Reshaping an antibody against a YbaB/EbfC family protein

Our target was a nucleoid-associated protein of the YbaB/EbfC family, from Glycomycetaceae. The site lay across its helices and a loop-rich stretch near the C-terminus.

The target sequence was: MSSEMDFKQQFQQQSRQVEEIAKSVEAEVSSDDSAVRVIVGAGGSIKDMELTHRAFQKSGAELGELIVDTLRKAERRVQEEMSSRMSEVFGRTISPDDLGRRPQDD

The binder, an antibody Fv, started as: VH: EVQLQQSGAELARPGASVKLSCKASGYYFIFYFMQWVKQRPGQGLEWIGAIFPLNGNTRYIQNFKGKATLTADKSSSTAYMQLSSLASEDSAVYYCARTPGSSYFGGLAYWGQGTSVTVSS VL: DIVMTQSPASLSMAIGEKVTIRCITSTDVESYLNWYQQKPGEPPKLLISEATTLQPGVPSRFSSSGYGTDFVFTIENMLSEDVADYYCLQSNSEELTFGGGTKLEIK

The predicted pose of the binder on its target:
């Protein structure tokens, strides 16, 4: 088998794996007090958000900060899972910071 | 949504160098080849080369070896093309483009808006 | 390496007519041939990938066929919005090659 044929087959398989991982990875995170629960997918997409009665006992500013914090935790878990699964695909260590999908995100 | 945002127009003198940028968003930058295409005014499309940002590996068509240098910055999700020793034939619009997600060999699905480079004395 | 011969270089067609553009490659590119539309002041737009795969949002009046070295791109029932330049691109190797282009105008 020629090296060009191996190259094509390898990249096609890796491309399919990258797309499958990007579509399927998500994380469900609740705040410590269970006031907020979110589900975040790859790329930071918000798939679900649930607010309990504890959320409505908070000021608007408190709830806003908690939502942001909970989303950031969920995104971090998504990035960790993405990097772990992508490291297997490419056979090398890929850190969450290497993903770089949102250059302005902190 | 996949977006490729290119740097602004460049005006340069013969013999100078310019560095064009292509900032990617909406996808995981390091896992997809970034490719570059040239189009002179009123002319067709010409492929320049590609870079795989994960490892920095590059490919160039022969005509652009020594003319174009492709790099990528993983932390900013930005690909760069430096054009050296500029001459009048380098006056063109330069595009960055990305392959579709399902195949490396499926062509160029996502395109930047293009950067105009004008070389004049 | 690969020579791409795209014909015709320009074409004038009436609204409702069938447009046919050909792309001949000097070597076998299997199904790795792609078709692009480019309007003035815009980047190219991928219409068809891998010889026959219509991209999302592209109208069904666009189609293509072929394998190996001989490829045909077709627009059924031309509309005024189809006035553009069209290009084939082979992506069978690590170095890509565009055809010379076809300028499509209304008669």
């Amino acid at each position: 088998m020629s090296s060009e044929m191996d190259f094509k087959q390898q990249f096609q398989q890796q491309s399919r794996q990258v797309e499958e991982i990007a579509k399927s990875v998500e994380a469900e995170v609740s705040s410590d007090d269970s006031a907020v629960r979110v589900i975040v997918g790859a790329g930071g997409s918000i798939k679900d958000m649930e607010l309990t009665h504890r959320a409505f006992q908070k000021s608007g500013a408190e709830l806003g900060e908690l939502i942001v914090d909970t989303l950031r935790k969920a995104e971090r878990r998504v990035q960790e899972e993405m990097s772990s699964r992508m490291s297997e695909v490419f056979g090398r260590t890929i850190s969450p910071d290497d993903l770089g999908r949102r250059p302005q995100d902190d | 949504e996949v977006q490729l945002q290119q740097s602004g127009a460049e005006l340069a003198r013969p013999g100078a160098s310019v560095k064009l940028s292509c900032k990617a968003s909406g996808y995981y930058f390091i896992f997809y080849f970034m490719q570059w295409v040239k189009q002179r005014p009123g002319q067709g499309l010409e492929w320049i080369g590609a870079i795989f940002p994960l490892n920095g590996n590059t490919r160039y068509i022969q005509n652009f070896k020594g003319k174009a240098t492709l790099t990528a910055d993983k932390s900013s999700s930005t690909a760069y093309m430096q054009l050296s020793s500029l001459a009048s034939e380098d006056s063109a619009v330069y595009y960055c483009a990305r392959t579709p997600g399902s195949s490396y060999f499926g062509g160029l699905a996502y395109w930047g808006q293009g950067t105009s480079v004008t070389v004049s004395s | 390496d690969i020579v791409m011969t795209q014909s015709p270089a320009s074409l004038s067609m009436a609204i409702g007519e069938k447009v046919t553009i050909r792309c001949i490659t000097s070597t076998d590119v299997e199904s790795y041939l792609n078709w692009y539309q480019q309007k003035p002041g815009e980047p190219p737009k991928l219409l068809i990938s891998e010889a026959t795969t219509l991209q999302p949002g592209v109208p069904s009046r666009f189609s293509s066929s072929g394998y190996g070295t001989d490829f045909v791109f077709t627009i059924e029932n031309m509309l005024s919005e189809d006035v553009a330049d069209y290009y084939c691109l082979q992506s069978n190797s690590e170095e890509l090659t565009f055809g010379g282009g076809t300028k499509l105008e209304i008669k």

Residues are numbered sequentially along each chain. All structures and effects here were computed predictions, and none was checked by experiment.

The first step made heavy G101T and S103N. G101 had grazed target E19, and the backbone of S103 had hydrogen-bonded to target S15. On a quick pass, the pair seemed to help predicted binding, and it became the current lead. T101 rested against E19, while N103 kept the backbone bond and reached target Q12. The larger side chains probably fitted this helix more closely.

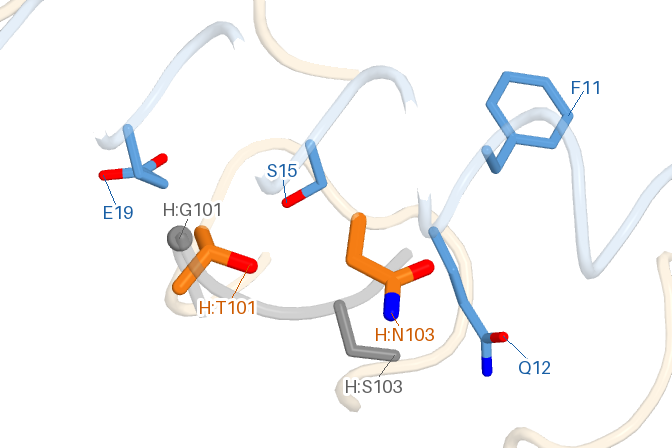
Heavy G101T and S103N near target F11, Q12, S15 and E19, with old side chains gray, new ones orange and target residues blue. Dashes in these pictures mark polar contacts in a single prediction; only those that persist from model to model count as bonds in the text.

Next came heavy F29S and L54A. F29 had no steady contact, whereas L54 lay against target F90, R92 and I94. The model said the interface was about as strong, and the lead stayed. A54 hardly reached the target, but new contacts from heavy Y27 may have compensated.

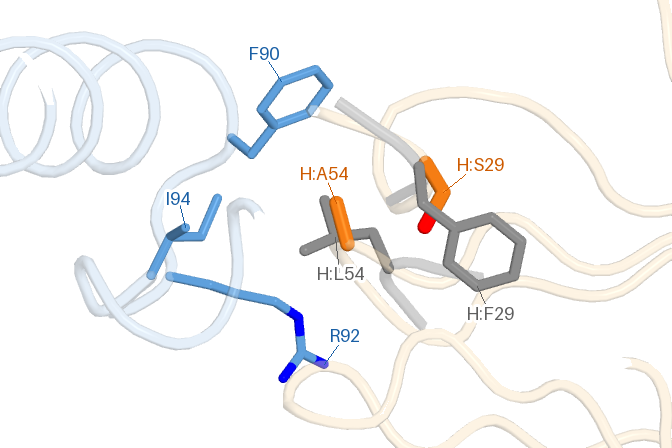
Heavy L54A and F29S, with target F90, R92 and I94.

Heavy Y28A was paired with light E30D. Y28 had touched target M82 and L99 and hydrogen-bonded to the backbone of G43; E30 had a salt bridge to target K8. With these replacements, the binder was predicted to hold far less firmly. No reliable placement emerged. Losing the ring was a plausible cause, though the shorter acid could have contributed.

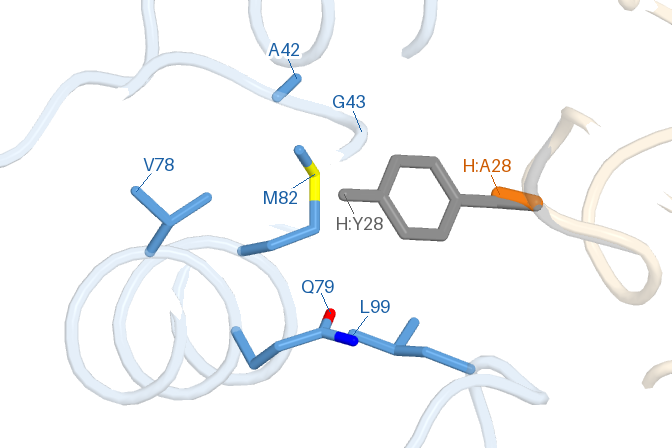
Heavy Y28A laid onto the earlier pose, near target G43, M82 and L99.

Then came heavy Y104W and light E94Y, whose original residues touched target F11 and F7, respectively. Under this pair, predicted affinity moved downward. W104 still met F11, but Y94 only brushed target E4 and F7, so the added bulk apparently bought nothing.

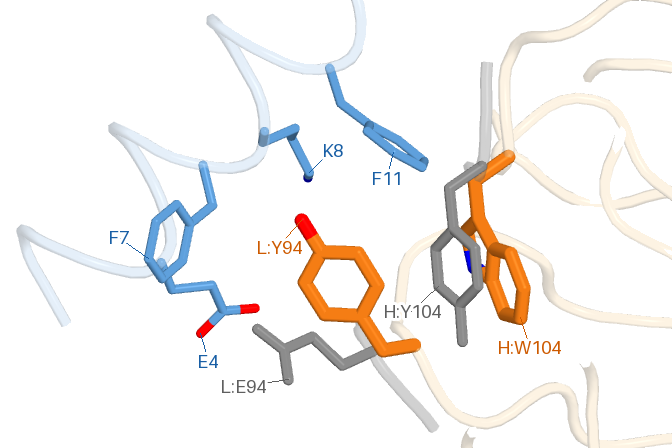
Light E94Y and heavy Y104W, with target E4, F7, K8 and F11.

Heavy L54Y replaced the leucine lying against target F90, R92 and I94. When it entered the current lead, predicted binding declined sharply. The model could not place the binder with confidence, suggesting that a spot which had accepted alanine lacked room for tyrosine.

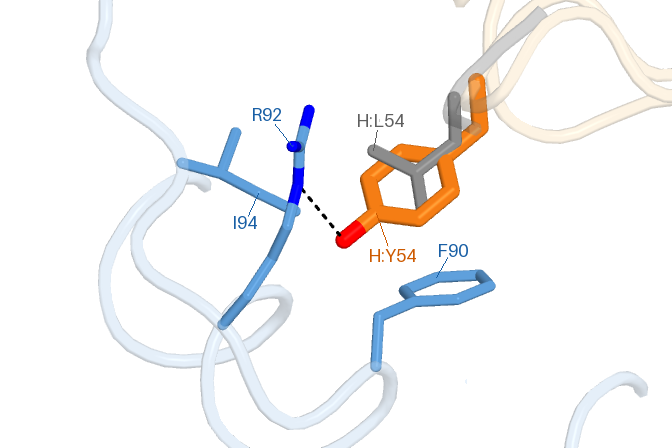
Heavy L54Y, with target F90, R92 and I94.

Heavy Y28N and I30L changed the ring beside target G43, M82 and L99, and the isoleucine touching target D98. At first look, they seemed to hurt predicted binding badly. No dependable pose was found. Suspicion again fell on the missing ring, although the leucine was not tested separately.

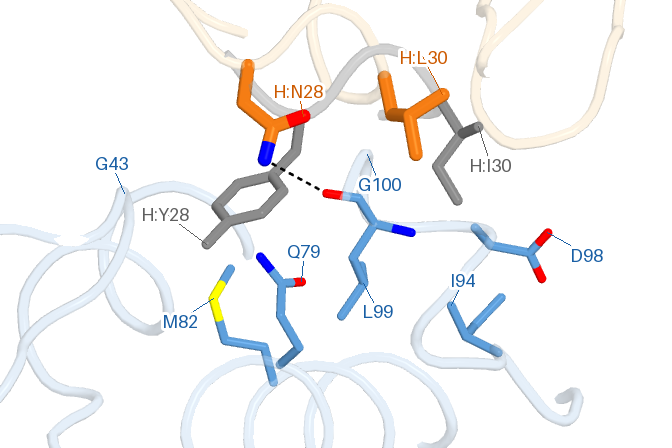
Heavy Y28N and I30L, near target G43, M82, D98 and L99.

The following step combined heavy F31W with light E94D. F31 had nestled among target M86, F90, I94 and L99, and E94 had touched target F7. The model said the interface weakened greatly, and it left the placement uncertain. Tryptophan may have overfilled that hydrophobic pocket, but the aspartate could also have mattered.

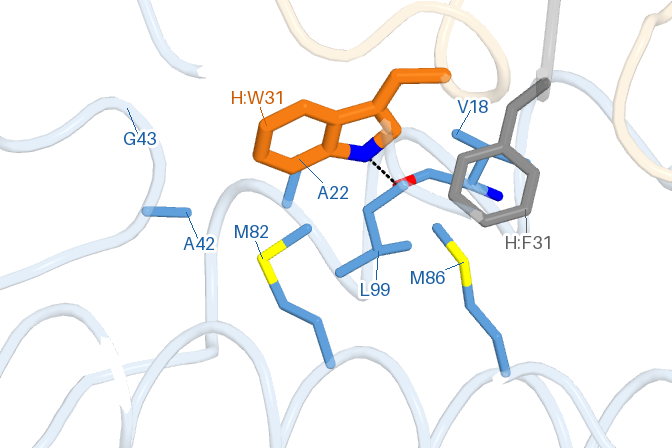
Heavy F31W, near target V18, M82, M86 and L99.

Heavy S102A removed a hydroxyl from a residue that hydrogen-bonded to target S15 and touched V18. With it, the modelled binder held about as firmly, and the lead was unchanged. Alanine still touched both, and its backbone bonded to target E19, so the hydroxyl appeared dispensable.

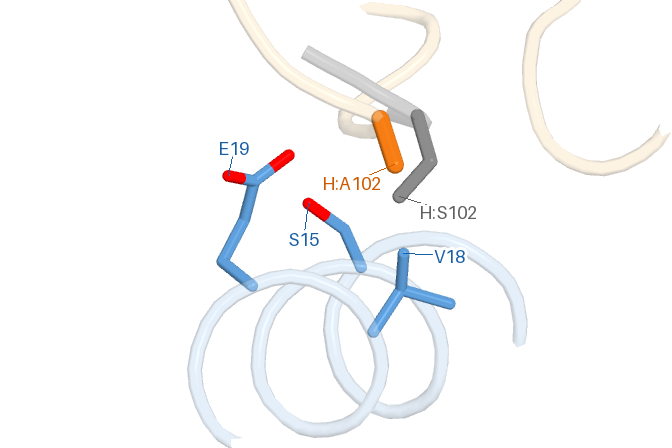
Heavy S102A, with target S15, V18 and E19.

Heavy N55D and light N92D turned amides into acids. N55 had skimmed target R92, and N92 had hydrogen-bonded to target K8. Under these replacements, computed affinity moved upward, and this became the current lead. Light D92 formed a salt bridge and a backbone bond with K8, while light E30 lost its bridge. Heavy D55 still only skimmed R92. Acids near basic residues made chemical sense, though neither could claim the gain alone.

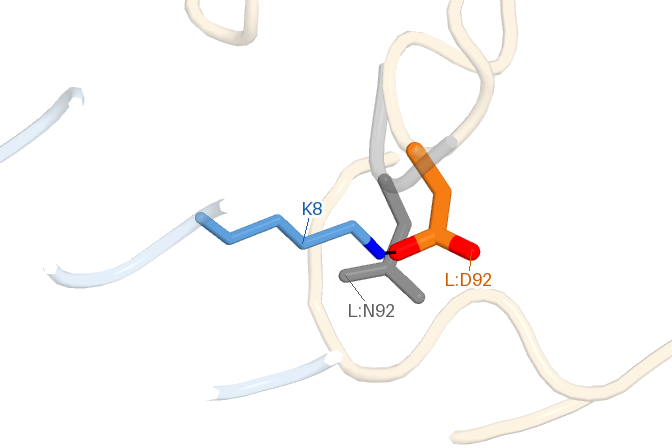
Light N92D, with target K8.

Heavy L54P returned to the leucine against target F90, R92 and I94. When it was introduced, predicted binding declined steeply. Proline kept only a faint touch on R92, and heavy F31 lost target I94, although heavy D55 gained a salt bridge to R92. Since alanine had been tolerated, proline's backbone constraint was the likelier problem.

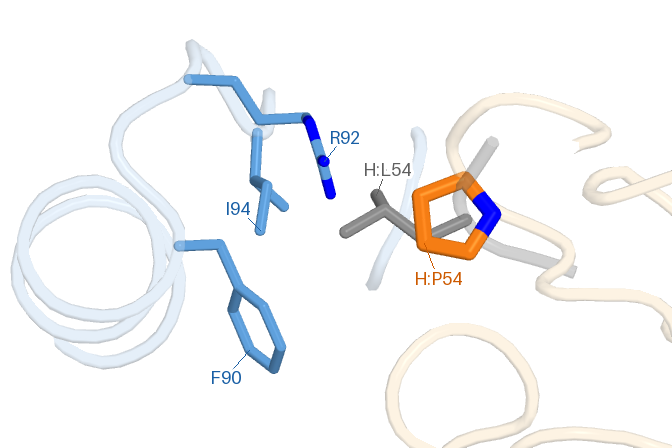
Heavy L54P, with target F90, R92 and I94.

Then came heavy Y28F and T101P. Y28 had bonded to target G43 and touched M82 and L99; T101 had bonded to target S15 and touched E19. On a quick reading, the pair seemed neutral for predicted binding, and the lead stayed. F28 lay against target A22, A42, M82 and L99, and P101 still met E19. Both side-chain hydrogen bonds were gone, suggesting that the ring at 28 mattered more than its hydroxyl.

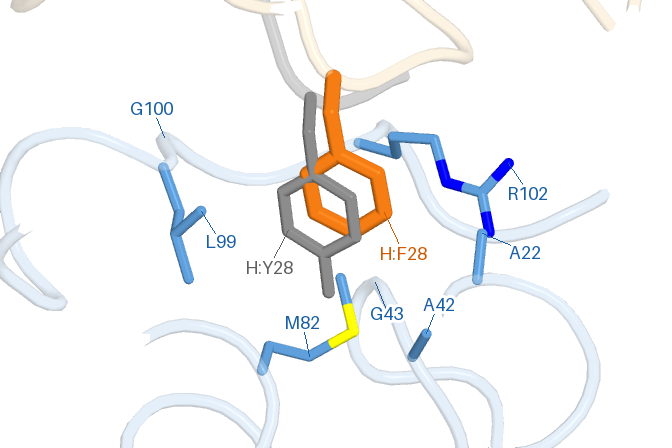
Heavy Y28F, near target A22, A42, G43, M82 and L99.

Heavy F31N changed the ring enclosed by target M86, F90, I94 and L99. The model said this greatly weakened the interface. It offered no trustworthy pose, probably because a small polar amide could not fill that greasy pocket.

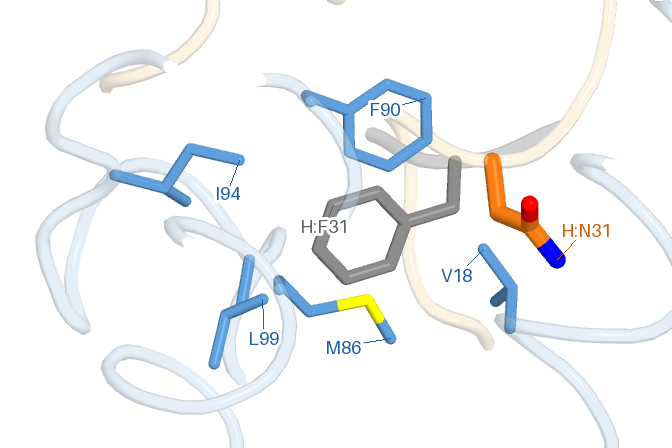
Heavy F31N, with target V18, M86, F90, I94 and L99.

Heavy G26F and Y32R replaced a glycine without steady contact and a tyrosine hydrogen-bonded to target E19. With them, the binder was expected to hold less firmly. The pose shifted, F26 made a backbone bond to target P103, and heavy T101 and S102 lost their bonds to target S15. R32 scarcely reached E19, so opposite charges apparently could not make up for altered geometry.

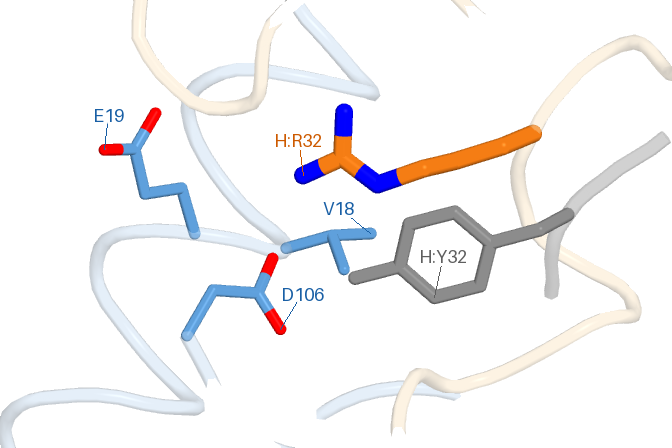
Heavy Y32R, with target V18, E19 and D106.

Heavy F105V came with light E30W. F105 had rested on target K8 and F11, while E30 no longer had a steady partner. Under this pair, modelled affinity moved downward. Valine kept K8 but lost F11, and tryptophan found no lasting contact. The lost aromatic contact was a likely contributor.

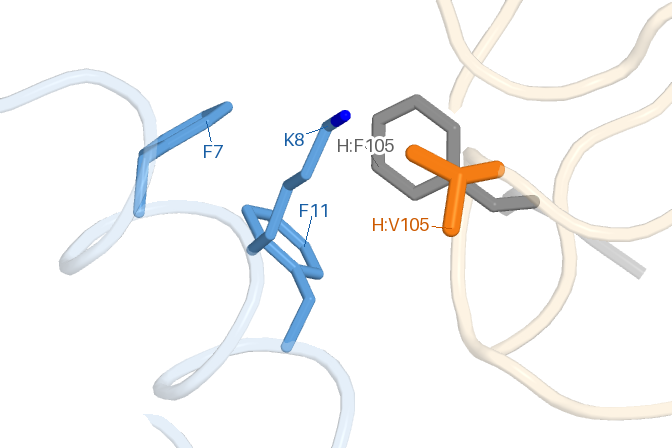
Heavy F105V, with target F7, K8 and F11.

Heavy L54W and F105H changed the leucine at target F90, R92 and I94 and the ring at target K8 and F11. When they entered the current lead, predicted binding fell a long way. The placement became unreliable. Crowding at 54 would fit the tyrosine result, though the more polar histidine might have shared the blame.

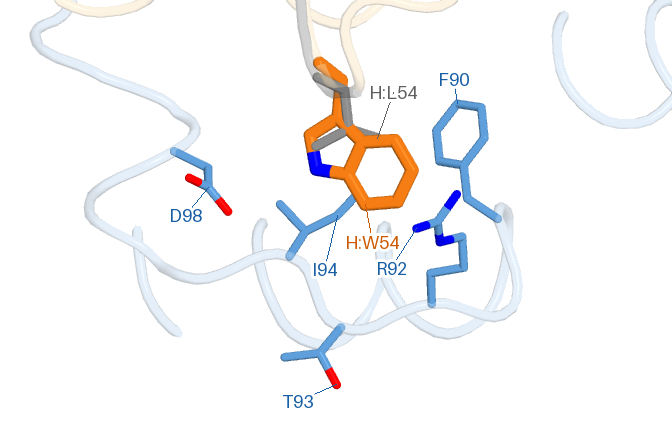
Heavy L54W, near target F90, R92 and I94.

Heavy I30T replaced the isoleucine touching target D98. At first pass, it seemed to help predicted binding, and it became the current lead. Threonine hydrogen-bonded to the backbone of target D98, L99 and G100, and heavy F29 gained a backbone bond to G100. Some contacts with target F11 and Q12 were lost, but a small hydroxyl-bearing side chain seemed well suited to this loop's exposed backbone.

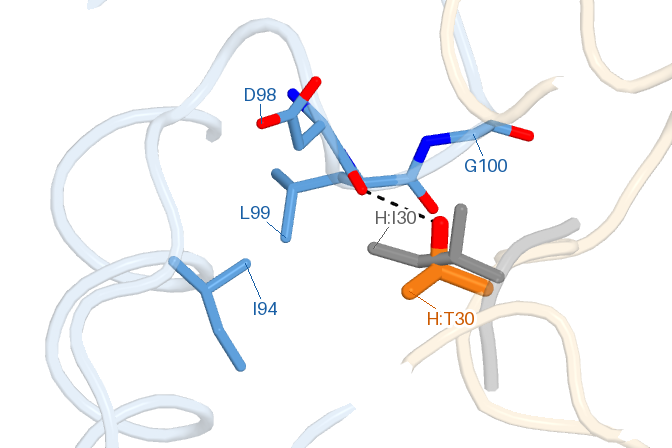
Heavy I30T, with target I94, D98, L99 and G100.

Heavy S102R was paired with light D92E. S102 had bonded to target S15 and E19 and touched V18; D92 had bridged to target K8. The model said the interface weakened severely. The pose shifted, and heavy F29 lost target G100. R102 touched E19 but approached target K23, while light E92 kept its bridge but neared target E4. Bulk and like-charge repulsion probably both contributed.

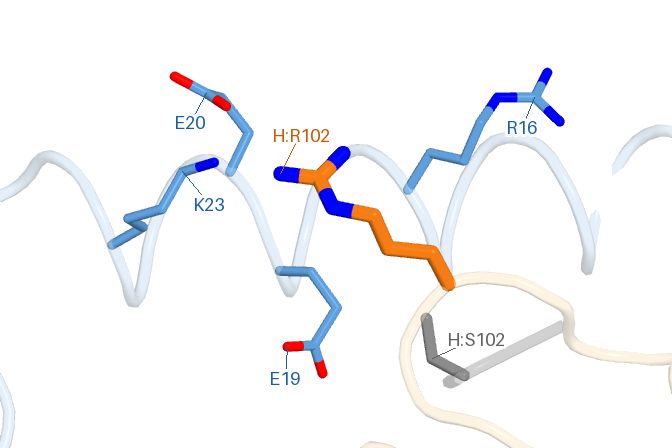
Heavy S102R near target R16, E19, E20 and K23, with the old binder laid onto the new pose.

The best design carried heavy I30T, N55D, G101T and S103N, with light N92D. Its predicted binding was far better than at the start, and its interface was modelled with confidence.

Its sequence was: VH: EVQLQQSGAELARPGASVKLSCKASGYYFTFYFMQWVKQRPGQGLEWIGAIFPLDGNTRYIQNFKGKATLTADKSSSTAYMQLSSLASEDSAVYYCARTPTSNYFGGLAYWGQGTSVTVSS VL: DIVMTQSPASLSMAIGEKVTIRCITSTDVESYLNWYQQKPGEPPKLLISEATTLQPGVPSRFSSSGYGTDFVFTIENMLSEDVADYYCLQSDSEELTFGGGTKLEIK

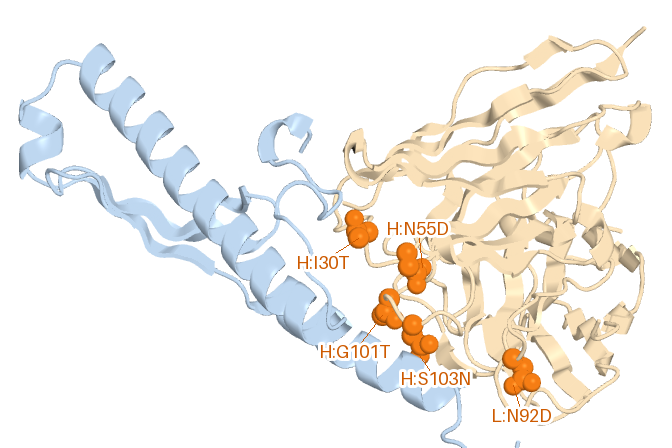
The final complex, with the target pale blue, the binder pale orange and side chains that differ from the start as orange spheres.

So what did this target want? The predictions favored hydrophobic rings in the heavy chain: tyrosine or phenylalanine at 28 against target M82 and L99, phenylalanine at 31 among target M86, F90, I94 and L99, and phenylalanine at 105 against target F7, K8 and F11. Around these, they favored threonine at heavy 30 for the target's loop backbone, tyrosine at heavy 32 for target E19, and a small residue at heavy 102 by target S15 and V18. Heavy T101 with N103, and heavy D55 with light D92, helped as pairs, the light aspartate bridging to target K8. Heavy 54 suited leucine and appeared to tolerate alanine. The predictions argued against large rings or proline there, against losing the rings at heavy 28, 31 and 105, and against long charged side chains that brought like charges together.